A patch that mixes leucines, cysteines and a tyrosine with charged side chains and exposed backbone poses an awkward chemical problem. A binder has to cover the nonpolar surface while finding partners for the polar groups it takes away from water. Here the patch spanned helices and loops of an XRE family transcriptional regulator from Eubacteriales, possibly one domain of the full protein, and the binder was a 117-residue nanobody.

Target sequence: MPIRYKVNIIAALKEAGYSTYKLRKEKLLGEATLQKFRNEELVSWDNIATVCQLLCCQPGDLMEYIPEQPHPQEGV

Starting nanobody: QVQLAESGGGLVQPGGSLRLSCSASGGDISKSLLGWYRQAPGKQRELVASITDEDTLYTNYADSVKGRFTISRDNVEKRVYLEMNNLKPEDTAVYYCNALRRLVNYWGQGTQVTVSS

The two are predicted to dock like this:
């Protein structure tokens, strides 16, 4: 079941004053996690909670469930 | 729907102090990231300070103002403050109040701070 980010997490954090340098320096998010965000890969729930804390938002502001398209045998 | 209004700007001598205030109306800011940004002529707007919601109160300061400026919030009165001490000419800018709620930014109109002899 595809869970997808609906925002660019790195860009949102940077706009809120959290450069990737600052995030690592303050031990908020590690480089492996930052690379996963850049690649739009899933991260741990702890990492999602950190982003939510810094941006004062909820997981649903960051991601959404996108149902798969119907199988080809279902129609045109 | 959140509306922000800054006050407390003005002209001050180097080494002086100012307290900026920002009032919010039209919504609850208790769950918002609140912040102060500034923009000097010919420069891009930069974060000065931010503070997370009332449950965490995590603060973030630009390196250039750390130790001199203090952000605080009052969720009952729907205000955010920036206490500015030991002001320097390089602090001269338009200061903007900001609220981020559900990844939507709300901005005030800005207040001028001028630090000059």
């Amino acid at each position: 079941m595809p869970i997808r980010y609906k925002v660019n997490i790195i860009a949102a954090l940077k706009e809120a004053g959290y450069s990737t340098y600052k995030l690592r320096k303050e031990k908020l998010l590690g480089e492996a996690t930052l690379q996963k965000f850049r690649n739009e890969e899933l991260v741990s729930w702890d990492n999602i909670a950190t982003v939510c804390q810094l941006l004062c938002c909820q997981p649903g502001d960051l991601m959404e469930y996108i149902p798969e398209q119907p199988h080809p045998q279902e129609g045109v | 729907q959140v509306q922000l209004a800054e006050s407390g700007g003005g002209l001050v001598q180097p080494g002086g102090s100012l307290r900026l205030s920002c009032s919010a109306s039209g919504g609850d800011i208790s769950k918002s990231l609140l912040g102060w940004y500034r923009q000097a002529p010919g420069k891009q707007r930069e974060l000065v300070a931010s503070i997370t919601d009332e449950d965490t109160l995590y603060t973030n300061y630009a390196d250039s103002v750390k130790g001199r400026f203090t952000i605080s919030r009052d969720n009952v009165e729907k205000r955010v403050y920036l206490e500015m001490n030991n002001l320097k000419p390089e602090d001269t800018a338009v200061y903007y109040c900001n609220a981020l709620r559900r990844l939507v930014n709300y901005w005030g109109q800005g207040t001028q701070v001028t630090v000059s002899s």

All structures and outcomes were computed, with effects on binding inferred from models of the complex rather than measured. Numbering runs sequentially along each chain and follows no antibody scheme. Residues belong to the nanobody unless marked as the target's.

In the starting model, L103 of CDR3 lay against target V7, L55, C57 and D61, while R102 formed a salt bridge with that aspartate. L33 of CDR1 and T52 of CDR2 met target C56. Also in CDR2, T56 touched target Q53, and Y58 covered target Y18, L28 and L54 and hydrogen-bonded to target E26. The framework contributed too: Y37 and N60 hydrogen-bonded to the target backbone at E15 and G17 respectively, L47 rested on target G17, and both N60 and the backbone of Y61 bonded to target K22. Each variant was made from, and compared with, the best design so far, called the parent.

T56E+L103M changed the threonine on target Q53 and the leucine on target V7, L55, C57 and D61. The pair was predicted to be severely damaging, and no reliable binding arrangement emerged. Methionine may have fitted the nonpolar patch poorly, or the added charge may have been unwelcome.

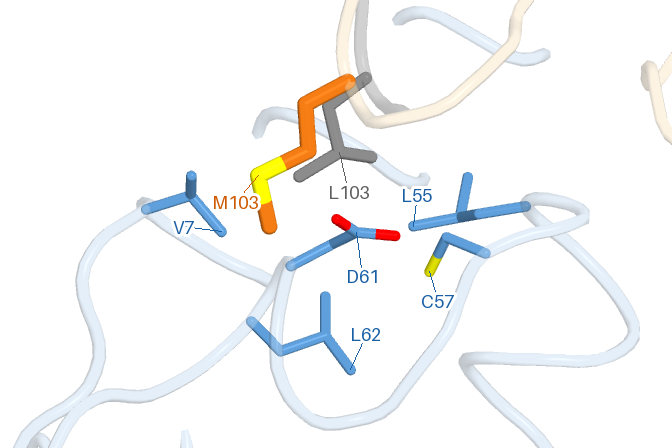
L103M is placed on the parent's pose beside target V7, L55, C57 and D61, with the old side chain gray, the new one orange and the target blue. These views use one predicted model apiece and draw its polar contacts as dashes; only those that persist from model to model count as bonds in the text.

T52I+L103I put isoleucine in place of the threonine on target C56 and of the same CDR3 leucine. This too was predicted to be very damaging, leaving the complex uncertain. Isoleucine branches nearer the backbone than leucine and is larger than threonine, so either position could have suffered a mismatch in shape.

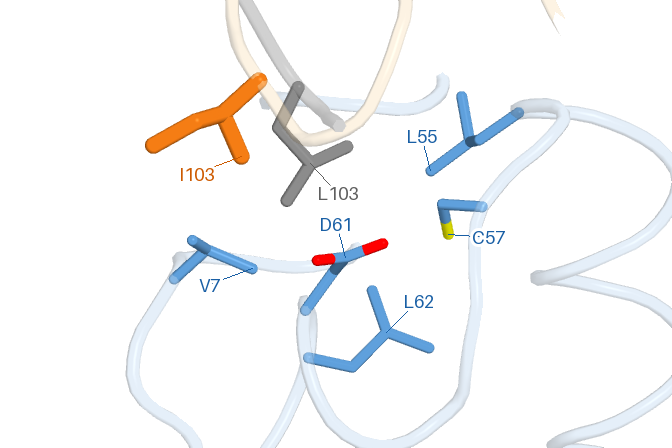
L103I is overlaid on the parent's pose near target V7, L55, C57 and D61.

T56Y+Y58V altered the CDR2 contacts with target Q53 and with target Y18, E26, L28 and L54. The exchange was predicted to be tolerated, with no clear change, and the parent stayed. Both new residues only grazed target Q53. The tyrosine at 58 thus seemed dispensable despite its broad contacts, at least in this combination.

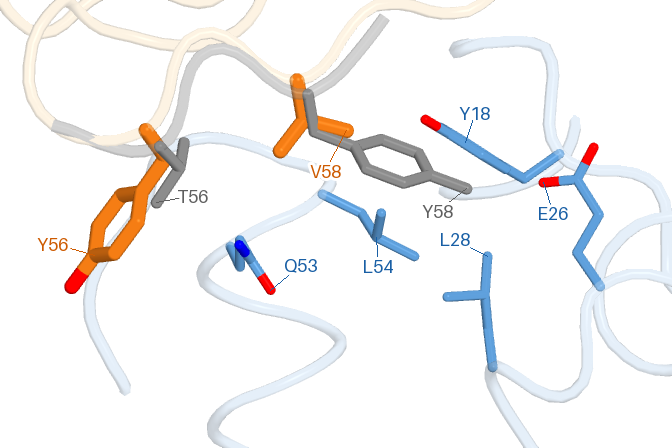
T56Y+Y58V is shown with target Y18, E26, L28, Q53 and L54.

L33Y+Y58H enlarged the CDR1 leucine on target C56 and shortened the tyrosine that reached target E26. The prediction was strongly damaging, and the nanobody could not be placed with confidence. Since position 58 had just accepted valine, crowding by the ring at 33 was the likelier cause, though it was not tested alone.

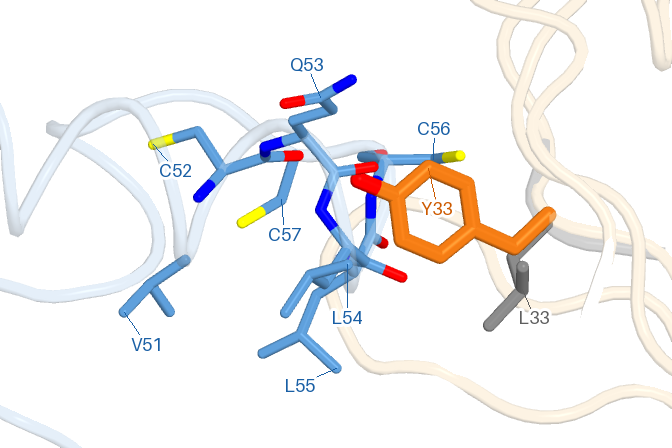
L33Y is placed on the parent's pose near target L54, L55, C56 and C57.

In T52P+L103Q, proline replaced the threonine on target C56 and glutamine replaced the leucine on target V7, L55, C57 and D61. These were predicted to be highly damaging, with no dependable model of the complex. Proline could have distorted CDR2, and glutamine would have brought a polar amide onto mostly nonpolar surface.

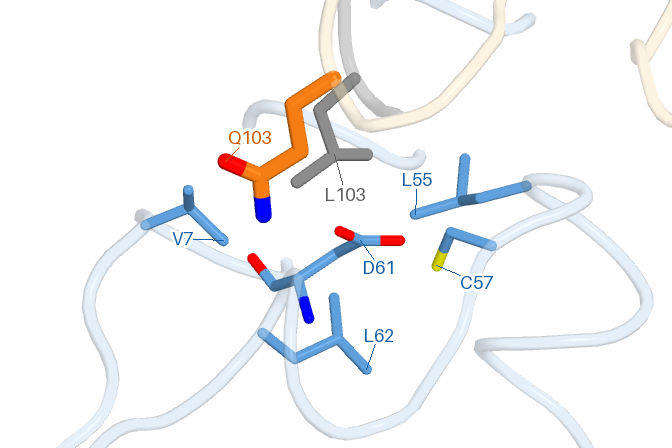
L103Q is overlaid on the parent's pose beside target V7, L55, C57 and D61.

D53S+L100K involved two marginal contacts, CDR2's D53 with target C56 and CDR3's L100 with target L55. The variant was predicted to be advantageous and became the parent. S53 remained peripheral, but K100 formed a salt bridge with target E15. That new charge pair was the most visible explanation, although removing the aspartate may also have helped near an acid-bearing site.

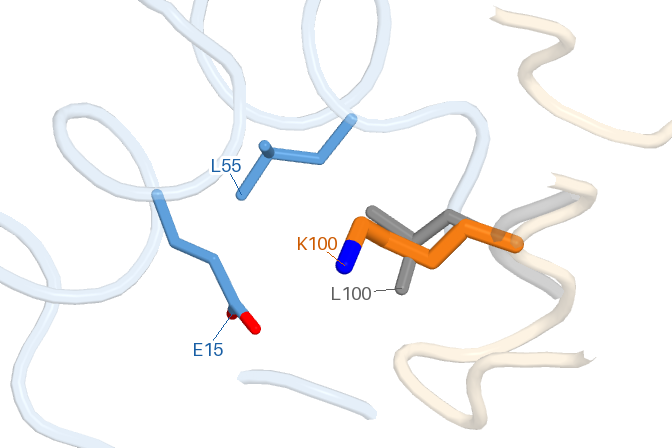
L100K is shown with target E15 and L55.

S32K+K100L put lysine at a CDR1 position that only brushed target C56 and removed the lysine paired with target E15. The outcome was predicted to be severely damaging, with no trustworthy placement. This fitted a useful role for the salt bridge, but the starting design had docked with L100, so S32K or the retained S53 probably played a part.

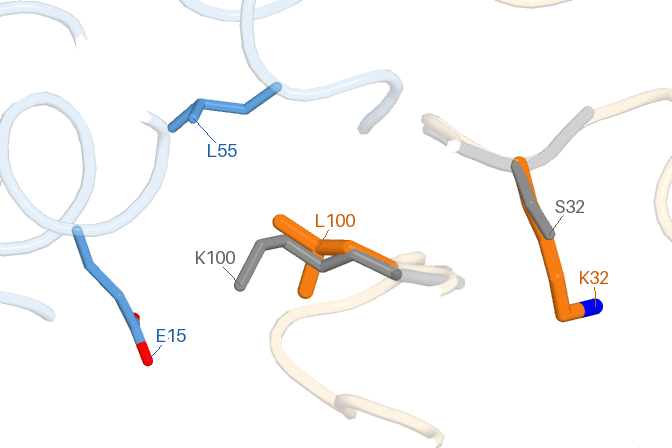
S32K+K100L is placed on the parent's pose with target E15 and L55.

S53N+R102G lengthened the serine at the edge of target C56 and removed the arginine paired with target D61. It was predicted to be damaging, though less so than the earlier losses. N53 gained contact with target C56, while G102 hardly reached target D61. Loss of the side chain, or the extra flexibility of glycine in CDR3, may have outweighed the added packing.

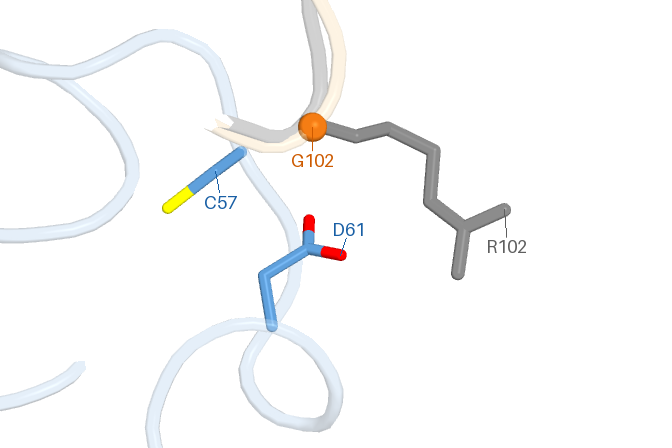
R102G is shown beside target C57 and D61.

K31W+T52I changed a CDR1 lysine that skimmed target C56 and the threonine that in this parent lay on target L54 and C56. The combination was predicted to be very damaging. I52 kept those contacts and W31 only grazed target C56, C57 and Q58. Elsewhere, N60 gained packing on target G17, but T56 left target Q53, Y58 left target L28, and Y61 lost its bond to target K22. The added bulk may have shifted the nanobody on the site.

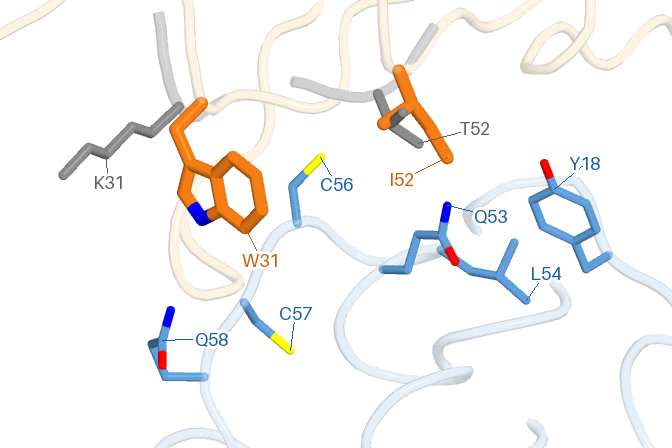
K31W+T52I is shown with target L54, C56, C57 and Q58.

L33R+R102I placed a charge where leucine had met target C56 and a hydrocarbon where arginine had paired with target D61. Both together were predicted to be strongly damaging, and the binding mode was unresolved. Each mutation plausibly opposed the chemistry of the surface it faced.

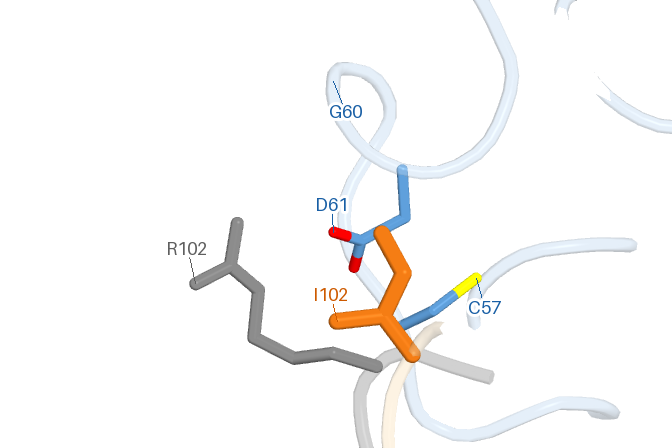
R102I is overlaid on the parent's pose near target C57, G60 and D61.

L33I+S53Y reshaped the leucine on target C56 and enlarged the serine that lightly touched the same cysteine. This variant was predicted to be highly damaging and gave no convincing complex. Position 33 may have needed leucine's particular shape, or the tyrosine may have lacked room.

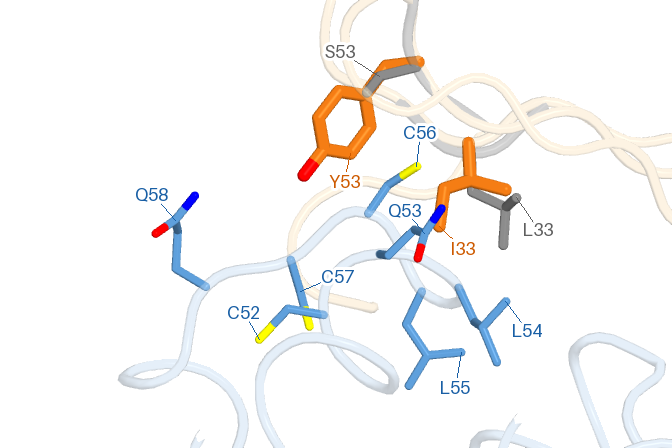
L33I+S53Y is placed on the parent's pose around target L54, L55, C56 and C57.

Y58H+R102S replaced the tyrosine on target Y18, E26, L28 and L54 and the arginine on target D61. The mutations were predicted to be tolerated, without displacing the parent. H58 lay against target Y18 and L54 and hydrogen-bonded to the former, while S102 made only faint contact with target C56 and D61. The salt bridge at 102 therefore appeared replaceable, and the tolerance of H58 cast more suspicion on L33Y in their earlier pairing.

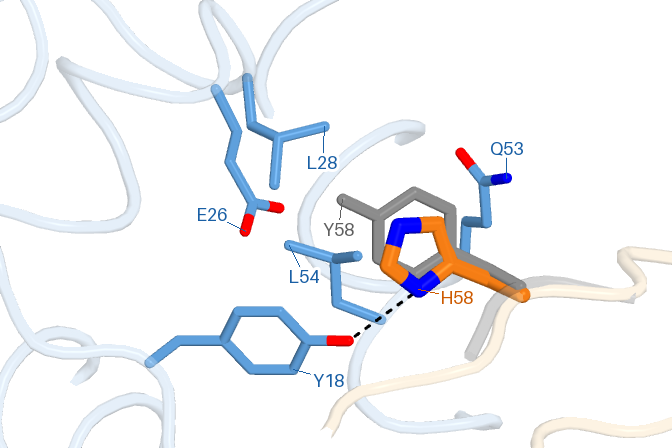
Y58H is shown with target Y18, E26, L28 and L54.

T52G+L103G stripped away the side chains resting on target L54 and C56 and on target V7, L55, C57 and D61. The predicted effect was severely damaging, with no reliable docking. Lost nonpolar contact and looser loops were both reasonable explanations.

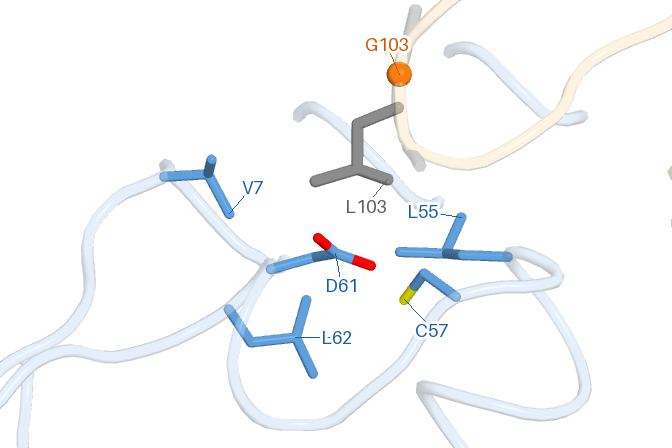
L103G is shown with target V7, L55, C57 and D61.

S50N+R102H changed a CDR2 serine that scarcely reached target A16 and Y18, along with the arginine paired with target D61. Predicted to be advantageous, this variant became the parent. N50 hydrogen-bonded to the backbone of target A16, and H102 both lay against target D61 and hydrogen-bonded to it. The longer amide apparently reached a backbone partner that serine had missed while histidine kept the aspartate satisfied, but their contributions could not be separated.

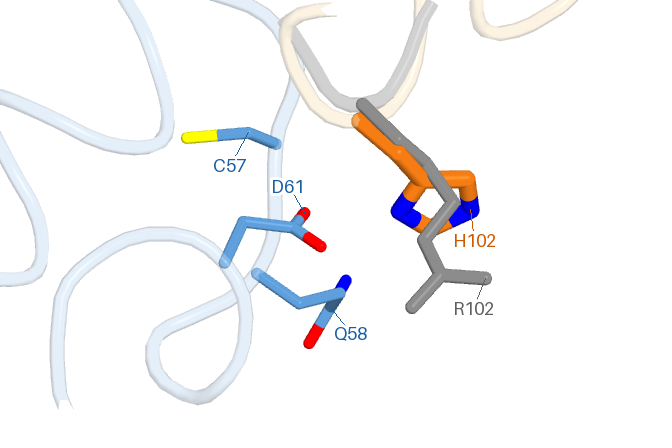
R102H is shown beside target C57, Q58 and D61.

K31F+Y58K replaced the lysine at the margin of target C56 and the tyrosine on target Y18, E26, L28 and L54. The pair was predicted to be tolerated, with no clear gain, and was not kept. F31 stayed peripheral. K58 preserved the packing and formed a salt bridge with target E26, while L47 lost contact with target G17. The acceptance of an aromatic residue at 31 suggested that T52I had been the larger problem in K31W+T52I, although tryptophan is bulkier.

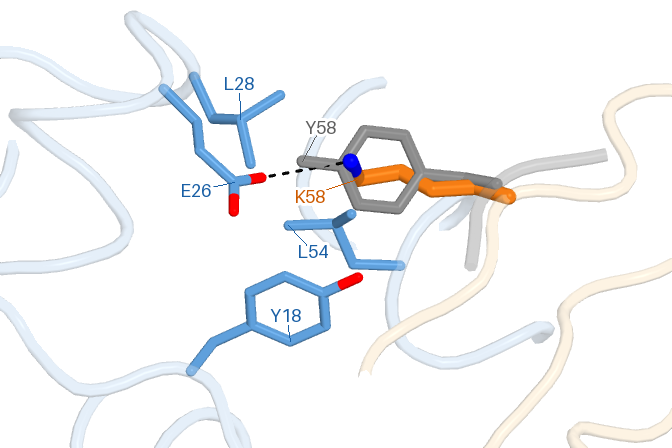
Y58K is shown with target Y18, E26, L28 and L54.

L33I+H102N altered the leucine, now on target L55 and C56, and the histidine bonded to target D61. It was predicted to be very damaging, and the pose was again uncertain. L33I had now accompanied a large loss with different partners, which implicated it without clearing the asparagine.

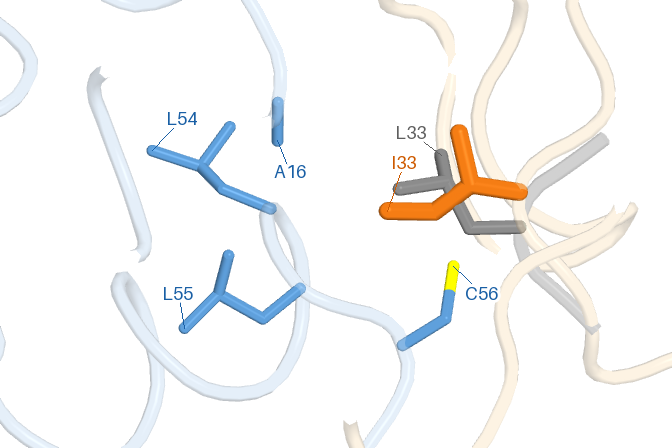
L33I is overlaid on the parent's pose near target A16, L54, L55 and C56.

D55E+Y58R lengthened a CDR2 aspartate that had no consistent target contact and replaced the tyrosine on target Y18, E26, L28 and L54. The result was predicted to be advantageous, and both mutations were kept. E55 still had no stable partner, R58 only brushed target Y18, E26, L28, Q53 and L54, and L47 came away from target G17. These contacts did not explain the gain.

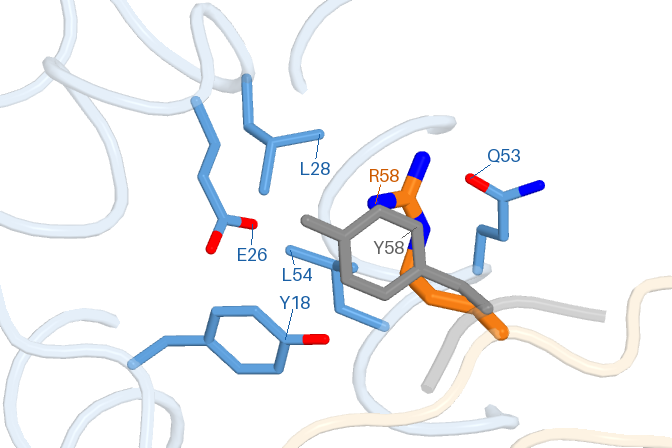
Y58R is shown with target Y18, E26, L28, Q53 and L54.

That variant, S50N+D53S+D55E+Y58R+L100K+R102H relative to the start, was the best overall. It was predicted to be far better than the starting design, with a confidently modelled interface in which R101 also hydrogen-bonded to the backbone of target C56.

Final nanobody: QVQLAESGGGLVQPGGSLRLSCSASGGDISKSLLGWYRQAPGKQRELVANITSEETLRTNYADSVKGRFTISRDNVEKRVYLEMNNLKPEDTAVYYCNAKRHLVNYWGQGTQVTVSS

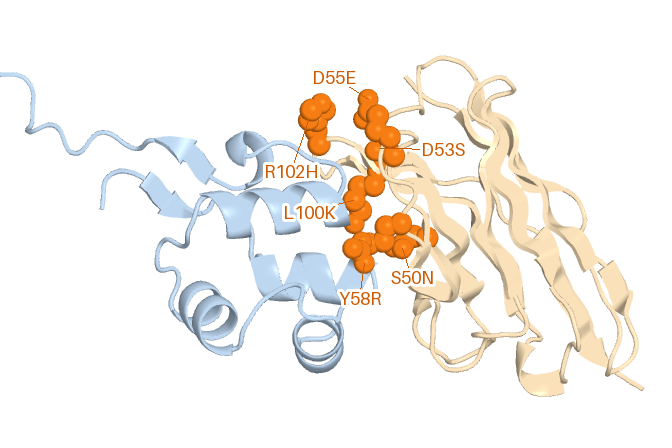
The final complex is shown with the target pale blue, the nanobody pale orange and the side chains that differ from the start as orange spheres.

For this target, the predictions favored keeping L33, T52 and L103 over the largely nonpolar surface formed by target V7 and L54 through C57. Every variant that altered one of them fared much worse, even with conservative replacements, although each carried a second mutation. Around that core, the favored design supplied polar partners: lysine at 100 for target E15, asparagine at 50 for the backbone of target A16, and histidine at 102 for target D61. It also retained the framework hydrogen bonds from Y37, N60 and Y61.

Position 58 accepted aliphatic, aromatic and basic side chains and looked the best place for further exploration. At 102, arginine, histidine and serine all appeared in acceptable variants, whereas glycine, isoleucine and asparagine appeared only in damaging pairs. Above all, the predictions argued against changing the size, branching or polarity of the side chains at 33, 52 and 103.